Side-chain swaps in a minibinder against GreA

The target was the bacterial transcription elongation factor GreA.

Target sequence: MSQKHLLTQEGLEKFKKELEELEKVKRPEVIERIQEAVAHGDLSENADYAQAKEEQAMIEARIAQLEEMIKNAELISTTSQKKNVVTVGCTVSVLIDGQEKKYTIVGSGEANPTAGRISNESLVGRALIGSKVGDTVHIPTPSGDKKYQVITIT

Starting minibinder: SEEEDRRDERLLRRLRREEVELLDAMNEVLLMMLEIMSKDPNGPDGEENRRRLARLARILKALQQRLIMVRYKMMKAIERLERRARAR

This is the structural model for those sequences.
């Protein structure tokens, strides 16, 4: 049994939609491109064939990742329930250099820092997981240590 | 065979090193993005900072895709090793 993946309902639906697109659109498209290249017999220096084979491998890797995440998904609430400790799926309000910022801790495949989603595998995400309101977490950066003080967990 | 096992074990060592390097690079990119995001979006450097952030976001996405591939290859190599071990 693989490890559980904590997902919001929205995150789970997004993954299911991506999986469907890969299986029903992208995989058939790349297979057709490979079949066309093979039918023309022009493989030894065929950049389109080589690129299609590489794309096929990426599609299969992503499908396998999505299937595993969906199979082992554990749904979490997106409601504004107070939490005791930061876990994956939590939205954490932190104070950094006098400014309050909100980050949602997500799986590495869902990370999007400009949207406030931070990977649980990142230095910042790992440091925040397990912390409680009032804790101070130190993040080493090129400009020096930054102190992240946990304000709220939802 | 023992030769196939040694080949997959060498591949796994290489992939594990690559995984660490990718995670380290992704952490560096994230920290740069967070520093830029801490700045005033309406400040004198706001437009340049938005362009820098967009470039870093593209780099991060490429690293994420590469990490997915590395982990997939690791999974497949482990499956081969396990399959051959059970067949003995």
């Amino acid at each position: 049994m693989s490890q559980k993946h904590l997902l919001t309902q929205e995150g789970l639906e997004k993954f299911k939609k991506e999986l469907e697109e890969l299986e029903k659109v992208k995989r058939p498209e790349v297979i057709e491109r490979i079949q066309e290249a093979v039918a023309h017999g022009d493989l030894s220096e065929n950049a389109d064939y080589a690129q299609a084979k590489e794309e096929q491998a990426m599609i299969e890797a992503r499908i396998a990742q999505l299937e595993e995440m969906i199979k082992n998904a554990e749904l979490i609430s997106t409601t504004s329930q107070k939490k005791n400790v930061v876990t994956v799926g939590c939205t954490v309000s932190v104070l950094i250099d006098g400014q309050e910022k909100k980050y949602t801790i997500v799986g590495s495949g869902e990370a999007n820092p400009t949207a406030g989603r931070i990977s649980n595998e990142s230095l910042v995400g790992r440091a925040l997981i397990g912390s409680k309101v009032g804790d101070t977490v130190h993040i080493p950066t090129p400009s020096g240590d930054k102190k992240y003080q946990v304000i709220t967990i939802t | 065979s023992e030769e196939e096992d040694r080949r997959d074990e060498r591949l796994l060592r290489r992939l594990r090193r690559e995984e660490v390097e990718l995670l380290d690079a992704m952490n560096e990119v994230l920290l740069m993005m967070l520093e830029i995001m801490s700045k005033d979006p309406n400040g004198p450097d706001g437009e340049e900072n938005r362009r820098r952030l967009a470039r870093l976001a593209r780099i991060l996405k490429a690293l994420q895709q590469r990490l997915i591939m590395v982990r997939y290859k690791m999974m497949k190599a482990i499956e081969r090793l396990e399959r051959r071990a059970r067949a003995r």

All structures here were generated by a model, and every effect on binding was predicted from those interfaces rather than measured.

The first mutant, L34R, ranked far lower than the starting design. Leu34, on the binder's first helix, had rested against GreA's Tyr103, whereas the arginine version could not be placed reliably on the target. A charged group probably suited this largely nonpolar spot poorly. The starting design remained the current lead.

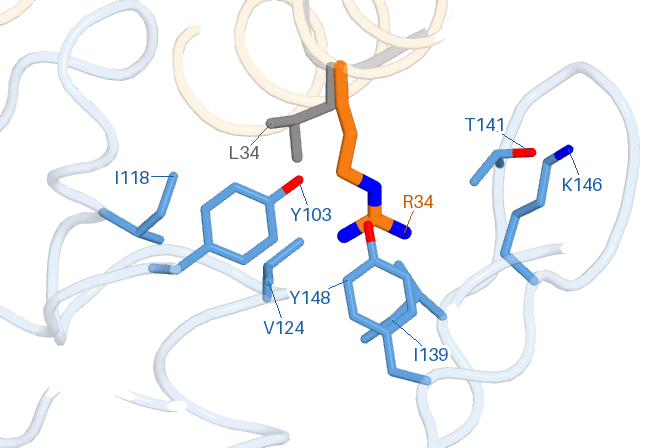
L34R laid onto the earlier pose near GreA's Tyr103, Ile118 and Val124, with the old side chain gray, the new one orange and target residues blue. Throughout, dashed lines are the polar contacts of just the one model drawn; only those that persist from model to model count as bonds in the text.

N27R, on the same helix, was strongly disfavored by the calculation and was dropped. The binder's Asn27 had touched GreA's Ser122 and Leu123 and hydrogen-bonded to the Leu123 backbone. With arginine, no dependable binding pose emerged. Its length may have been awkward so close to the target backbone, as may its positive charge near GreA's Arg126.

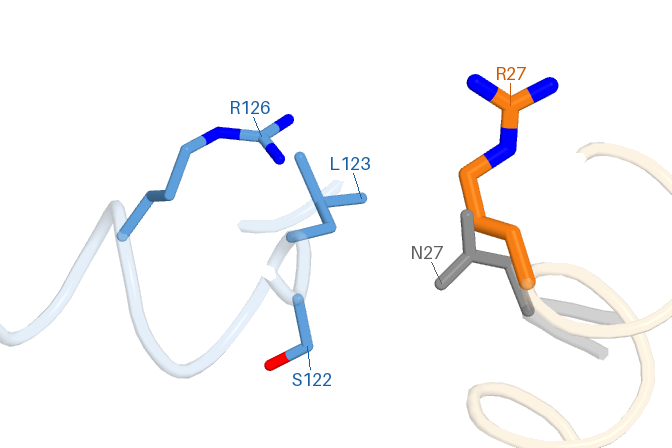
N27R beside GreA's Ser122, Leu123 and Arg126.

R71M, on the binder's second helix, was expected to give a much weaker binder and was set aside. Arg71 had formed a salt bridge with GreA's Glu121, and the mutant had no well-defined position on the target. Methionine is long and flexible but uncharged, which suggests that reach alone was not enough here.

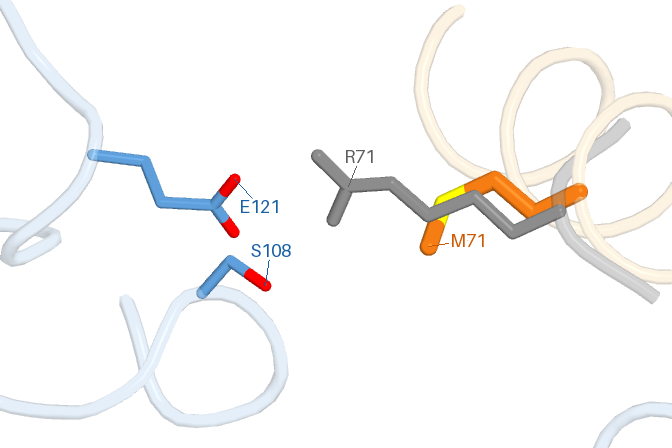
R71M laid onto the earlier pose, with GreA's Ser108 and Glu121.

N27D ranked far higher and became the current lead. The binder's Asp27 kept the contacts with GreA's Ser122 and Leu123, including the backbone hydrogen bond, and added a salt bridge to GreA's Arg126. Aspartate has nearly the shape of asparagine, so it plausibly preserved the fit while bringing negative charge to a site that welcomed it.

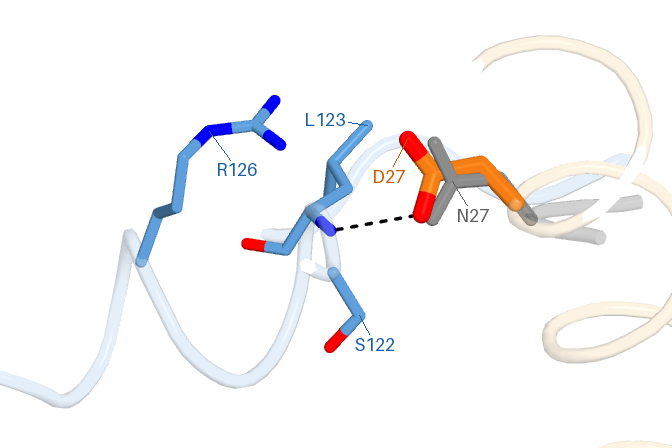
N27D with Ser122, Leu123 and Arg126 of the target.

M69V left the ranking about where it was and was not kept. On the second helix, the binder's Met69 had lain across GreA's Ala57, Met58 and Ala61, while the shorter valine reached only Met58. The extra coverage from methionine apparently counted for little.

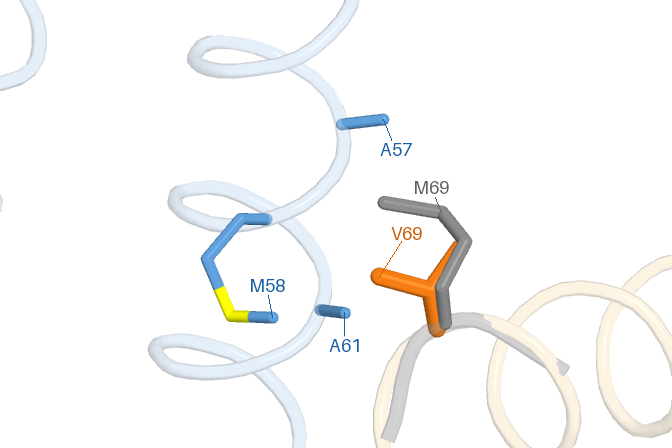
M69V opposite GreA's Ala57, Met58 and Ala61.

The calculation neither favored nor disfavored E35D, so the current lead stood. Either acid at this first-helix position hydrogen-bonded to GreA's Ser143. Elsewhere, the binder's Leu31 lost contact with GreA's Thr141, and its Asp27 lost the salt bridge to GreA's Arg126. Since this had no evident cost, the advantage of Asp27 may not have depended on a fixed ion pair.

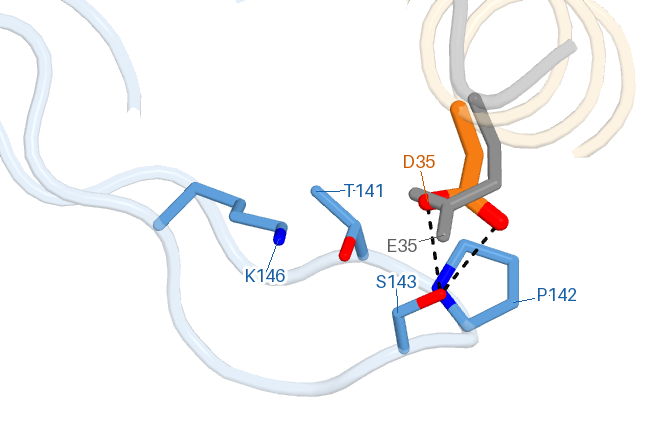
E35D near GreA's Thr141, Pro142, Ser143 and Lys146.

V70A ranked level with the current lead and was not carried forward. Neither valine nor alanine at this second-helix position made lasting contact with GreA, so trimming the side chain presumably left the interface alone.

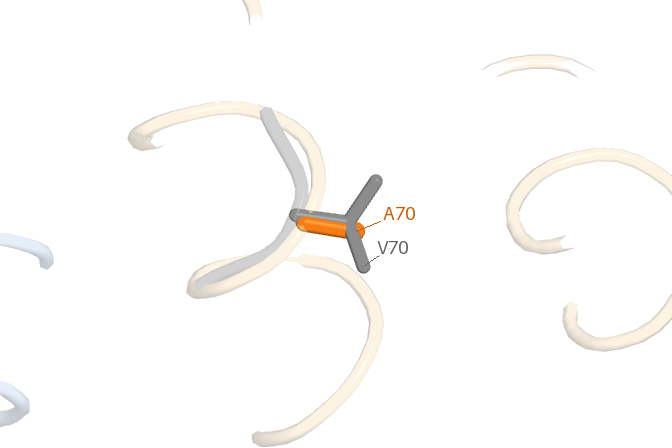
V70A, with no target residue close enough to draw.

With R71A, the design was expected to be a far weaker binder, and arginine stayed. Alanine could not replace the salt bridge to GreA's Glu121, and the modelled pose became uncertain. A long and a short nonpolar residue had now both fared badly, pointing to the charged tip of the binder's Arg71 as the useful part.

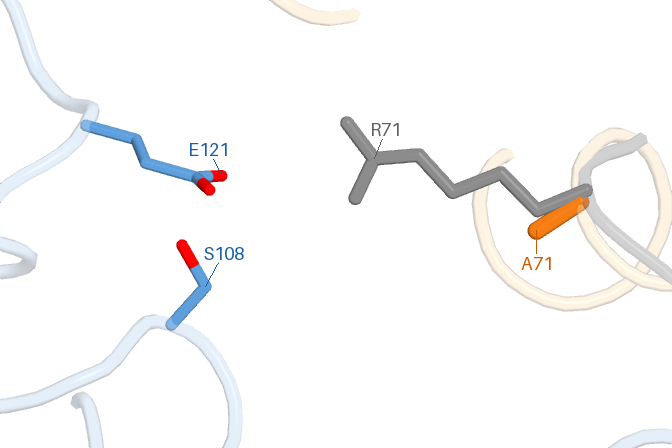
R71A with Ser108 and Glu121 of GreA.

L60Y was favored by the calculation and joined N27D in the current lead. Like the leucine before it, Tyr60 on the binder's second helix sat against GreA's Pro113. Nearby, the binder's Gln64 gained a hydrogen bond to the backbone of GreA's Ala111 and recovered the bond to the Ser108 backbone seen in the starting design. The salt bridge from the binder's Asp27 to GreA's Arg126 disappeared. Aromatic rings often stack well on proline, so the gain may have come from that pairing, from better seating of Gln64, or from both.

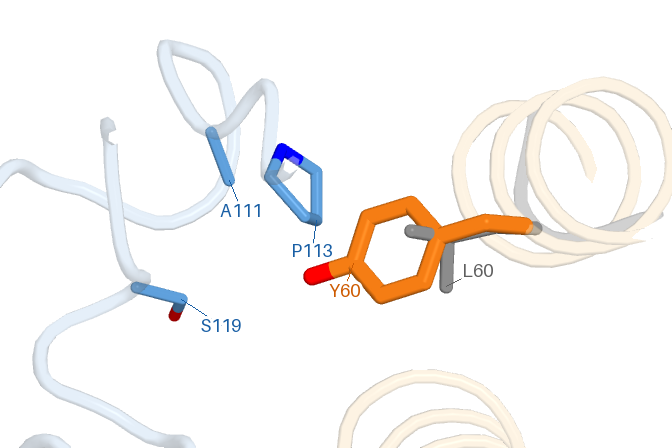
L60Y beside GreA's Ala111, Pro113 and Ser119.

L31F made no appreciable difference to the ranking and was left out. In the current lead, Leu31 on the first helix only grazed the target, while phenylalanine settled against GreA's Val124, Ile139, Thr141 and Pro142. However, the binder's Leu30 lost contact with GreA's Val124, and its Glu35 lost the hydrogen bond to GreA's Ser143. The gains and losses may have cancelled.

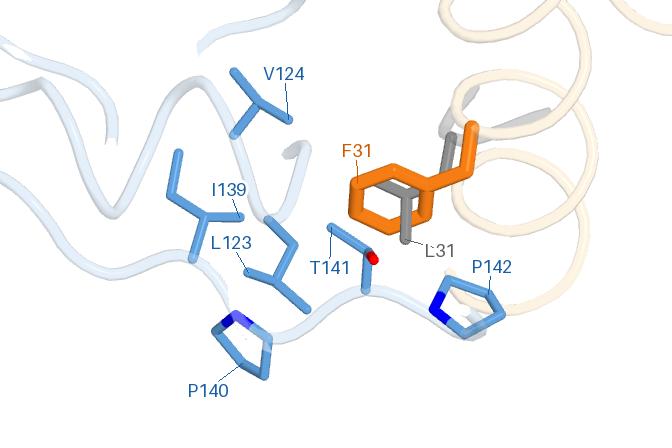
L31F among GreA's Val124, Ile139, Thr141 and Pro142.

M69V, repeated with Tyr60 present, again ranked about the same, and methionine was retained. Valine touched GreA's Ala57 and Met58 this time but gave up methionine's contact with Ala61. The position seemed to accept either nonpolar side chain.

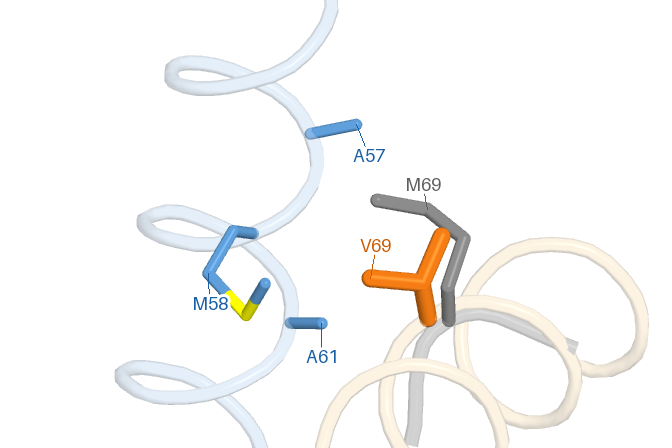
M69V in the Tyr60 design, facing GreA's Ala57, Met58 and Ala61.

The D24R mutant was expected to be neither a stronger nor a weaker binder, leaving the current lead unchanged. This first-helix position had no persistent contact with GreA before or after the swap, which probably explains why even a charge reversal was tolerated.

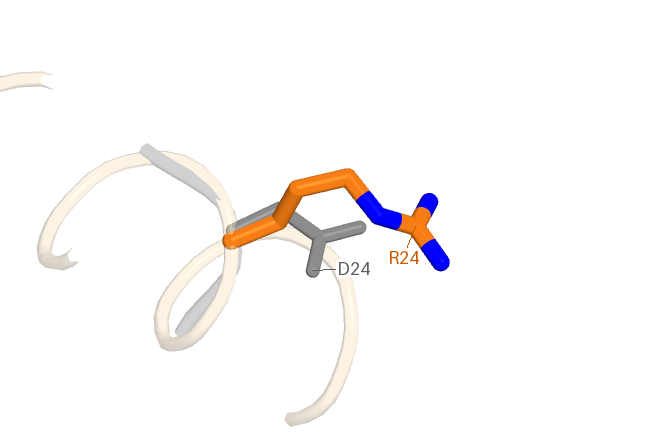
D24R, with no GreA residue near enough to be shown.

The calculation heavily disfavored D27H, and it was discarded. Histidine still touched GreA's Leu123 but lacked aspartate's hydrogen bond to that residue's backbone and its contact with Ser122. The bulkier ring probably could not take up the same geometry, and it also lacked the negative charge.

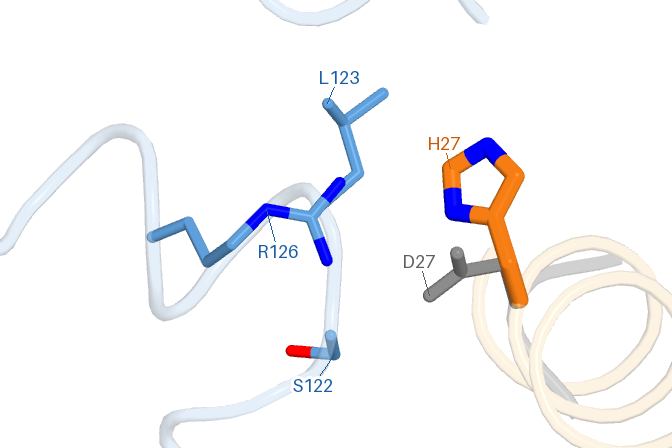
D27H next to GreA's Ser122, Leu123 and Arg126.

R71Y ranked lower and was not adopted. In the current lead, the binder's Arg71 hydrogen-bonded to GreA's Ser108 as well as pairing with Glu121. Tyrosine offered a hydrogen bond to Glu121 but lost Ser108. A neutral polar group thus seemed to be only a partial substitute for a positive one.

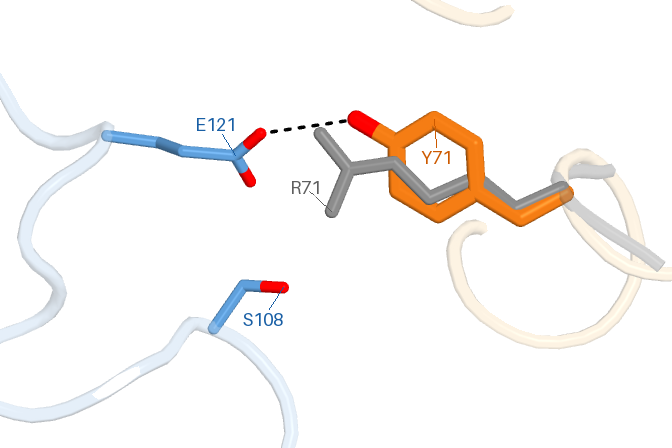
R71Y near the target's Ser108 and Glu121.

L30Y was expected to make a much weaker binder, so leucine stayed. Both side chains at this first-helix position lay against GreA's Pro113, Ile118 and Val124, so the contacts alone did not explain the drop. Tyrosine may have crowded the nonpolar patch or buried its hydroxyl without a partner.

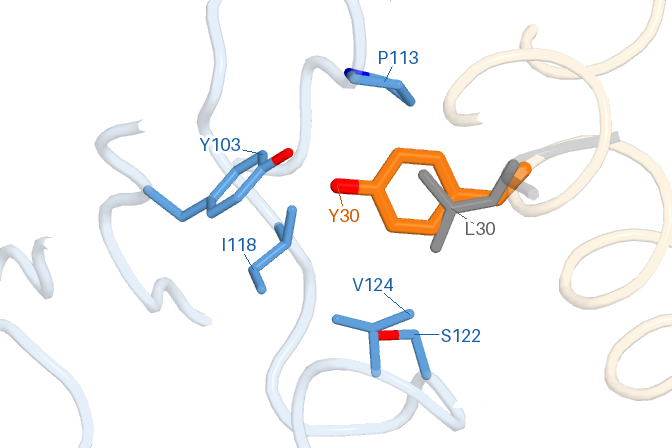
L30Y among GreA's Tyr103, Pro113, Ile118 and Val124.

D27V ranked far below the current lead and was rejected. Valine kept the contact with GreA's Leu123 but lost Ser122, and its side chain could not hydrogen-bond to the backbone. The binder's Gln64 also lost its bond to the backbone of GreA's Ser108. Alongside the other swaps at position 27, this suggested that the site needed a hydrogen-bond acceptor as well as a compact shape.

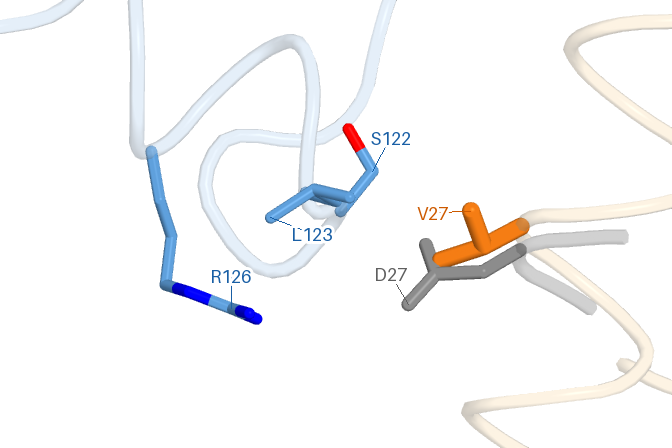
D27V facing Ser122, Leu123 and Arg126 of GreA.

Y72M was favored by the calculation and was taken into the current lead. Tyr72, on the binder's second helix, had covered GreA's Glu60, Ala61 and Ala64. Methionine lay farther along that target helix, against Ala64, Gln65 and Glu68. Meanwhile, the binder's Ile68 lost contact with GreA's Ala61, and the binder's Met69 left GreA's Ala57 and Met58. A flexible side chain may have let the helices settle together more comfortably, though the shifted contacts did not establish the cause.

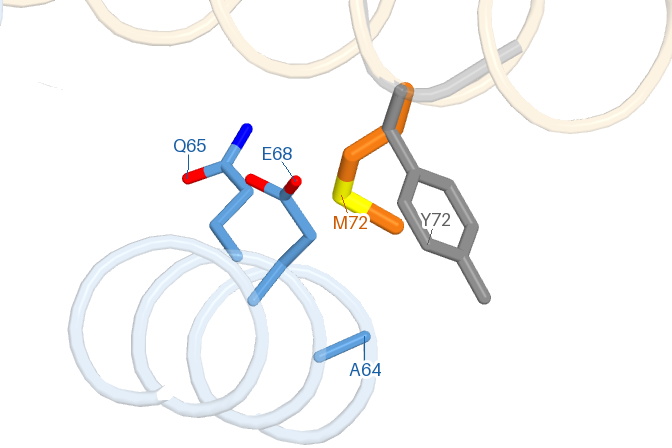
Y72M, with the old binder laid onto the new pose, beside GreA's Ala64, Gln65 and Glu68.

The best design overall carried N27D, L60Y and Y72M. It ranked far higher than the start, and its interface was predicted with confidence.

Final minibinder: SEEEDRRDERLLRRLRREEVELLDAMDEVLLMMLEIMSKDPNGPDGEENRRRLARLARIYKALQQRLIMVRMKMMKAIERLERRARAR

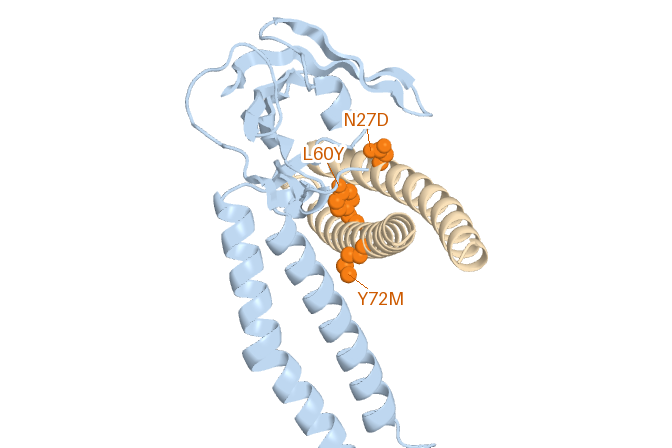
The whole final complex, with GreA pale blue, the binder pale orange and the side chains changed by N27D, L60Y and Y72M as orange spheres.

On the binder's first helix, the predictions favored a compact hydrogen-bond acceptor at position 27, facing the backbone of GreA's Leu123. Aspartate ranked well above asparagine, while arginine, histidine and valine all fared badly. Leucine was preferred over tyrosine at 30 and over arginine at 34, against the largely nonpolar surface of GreA's Tyr103, Pro113, Ile118 and Val124.

On the second helix, they favored tyrosine over leucine at 60 against GreA's Pro113, a positive arginine at 71 for GreA's Glu121, and flexible methionine over tyrosine at 72 against the target helix around Ala64. The binder's Gln64 supplied hydrogen bonds to the target backbone, though it was never swapped. The swaps tried at binder positions 24, 31, 35, 69 and 70 mattered little. By these predictions, the things to avoid were losing the short polar side chain at 27, adding a bulky polar ring at 30, placing a positive charge at 34 and removing the charge at 71.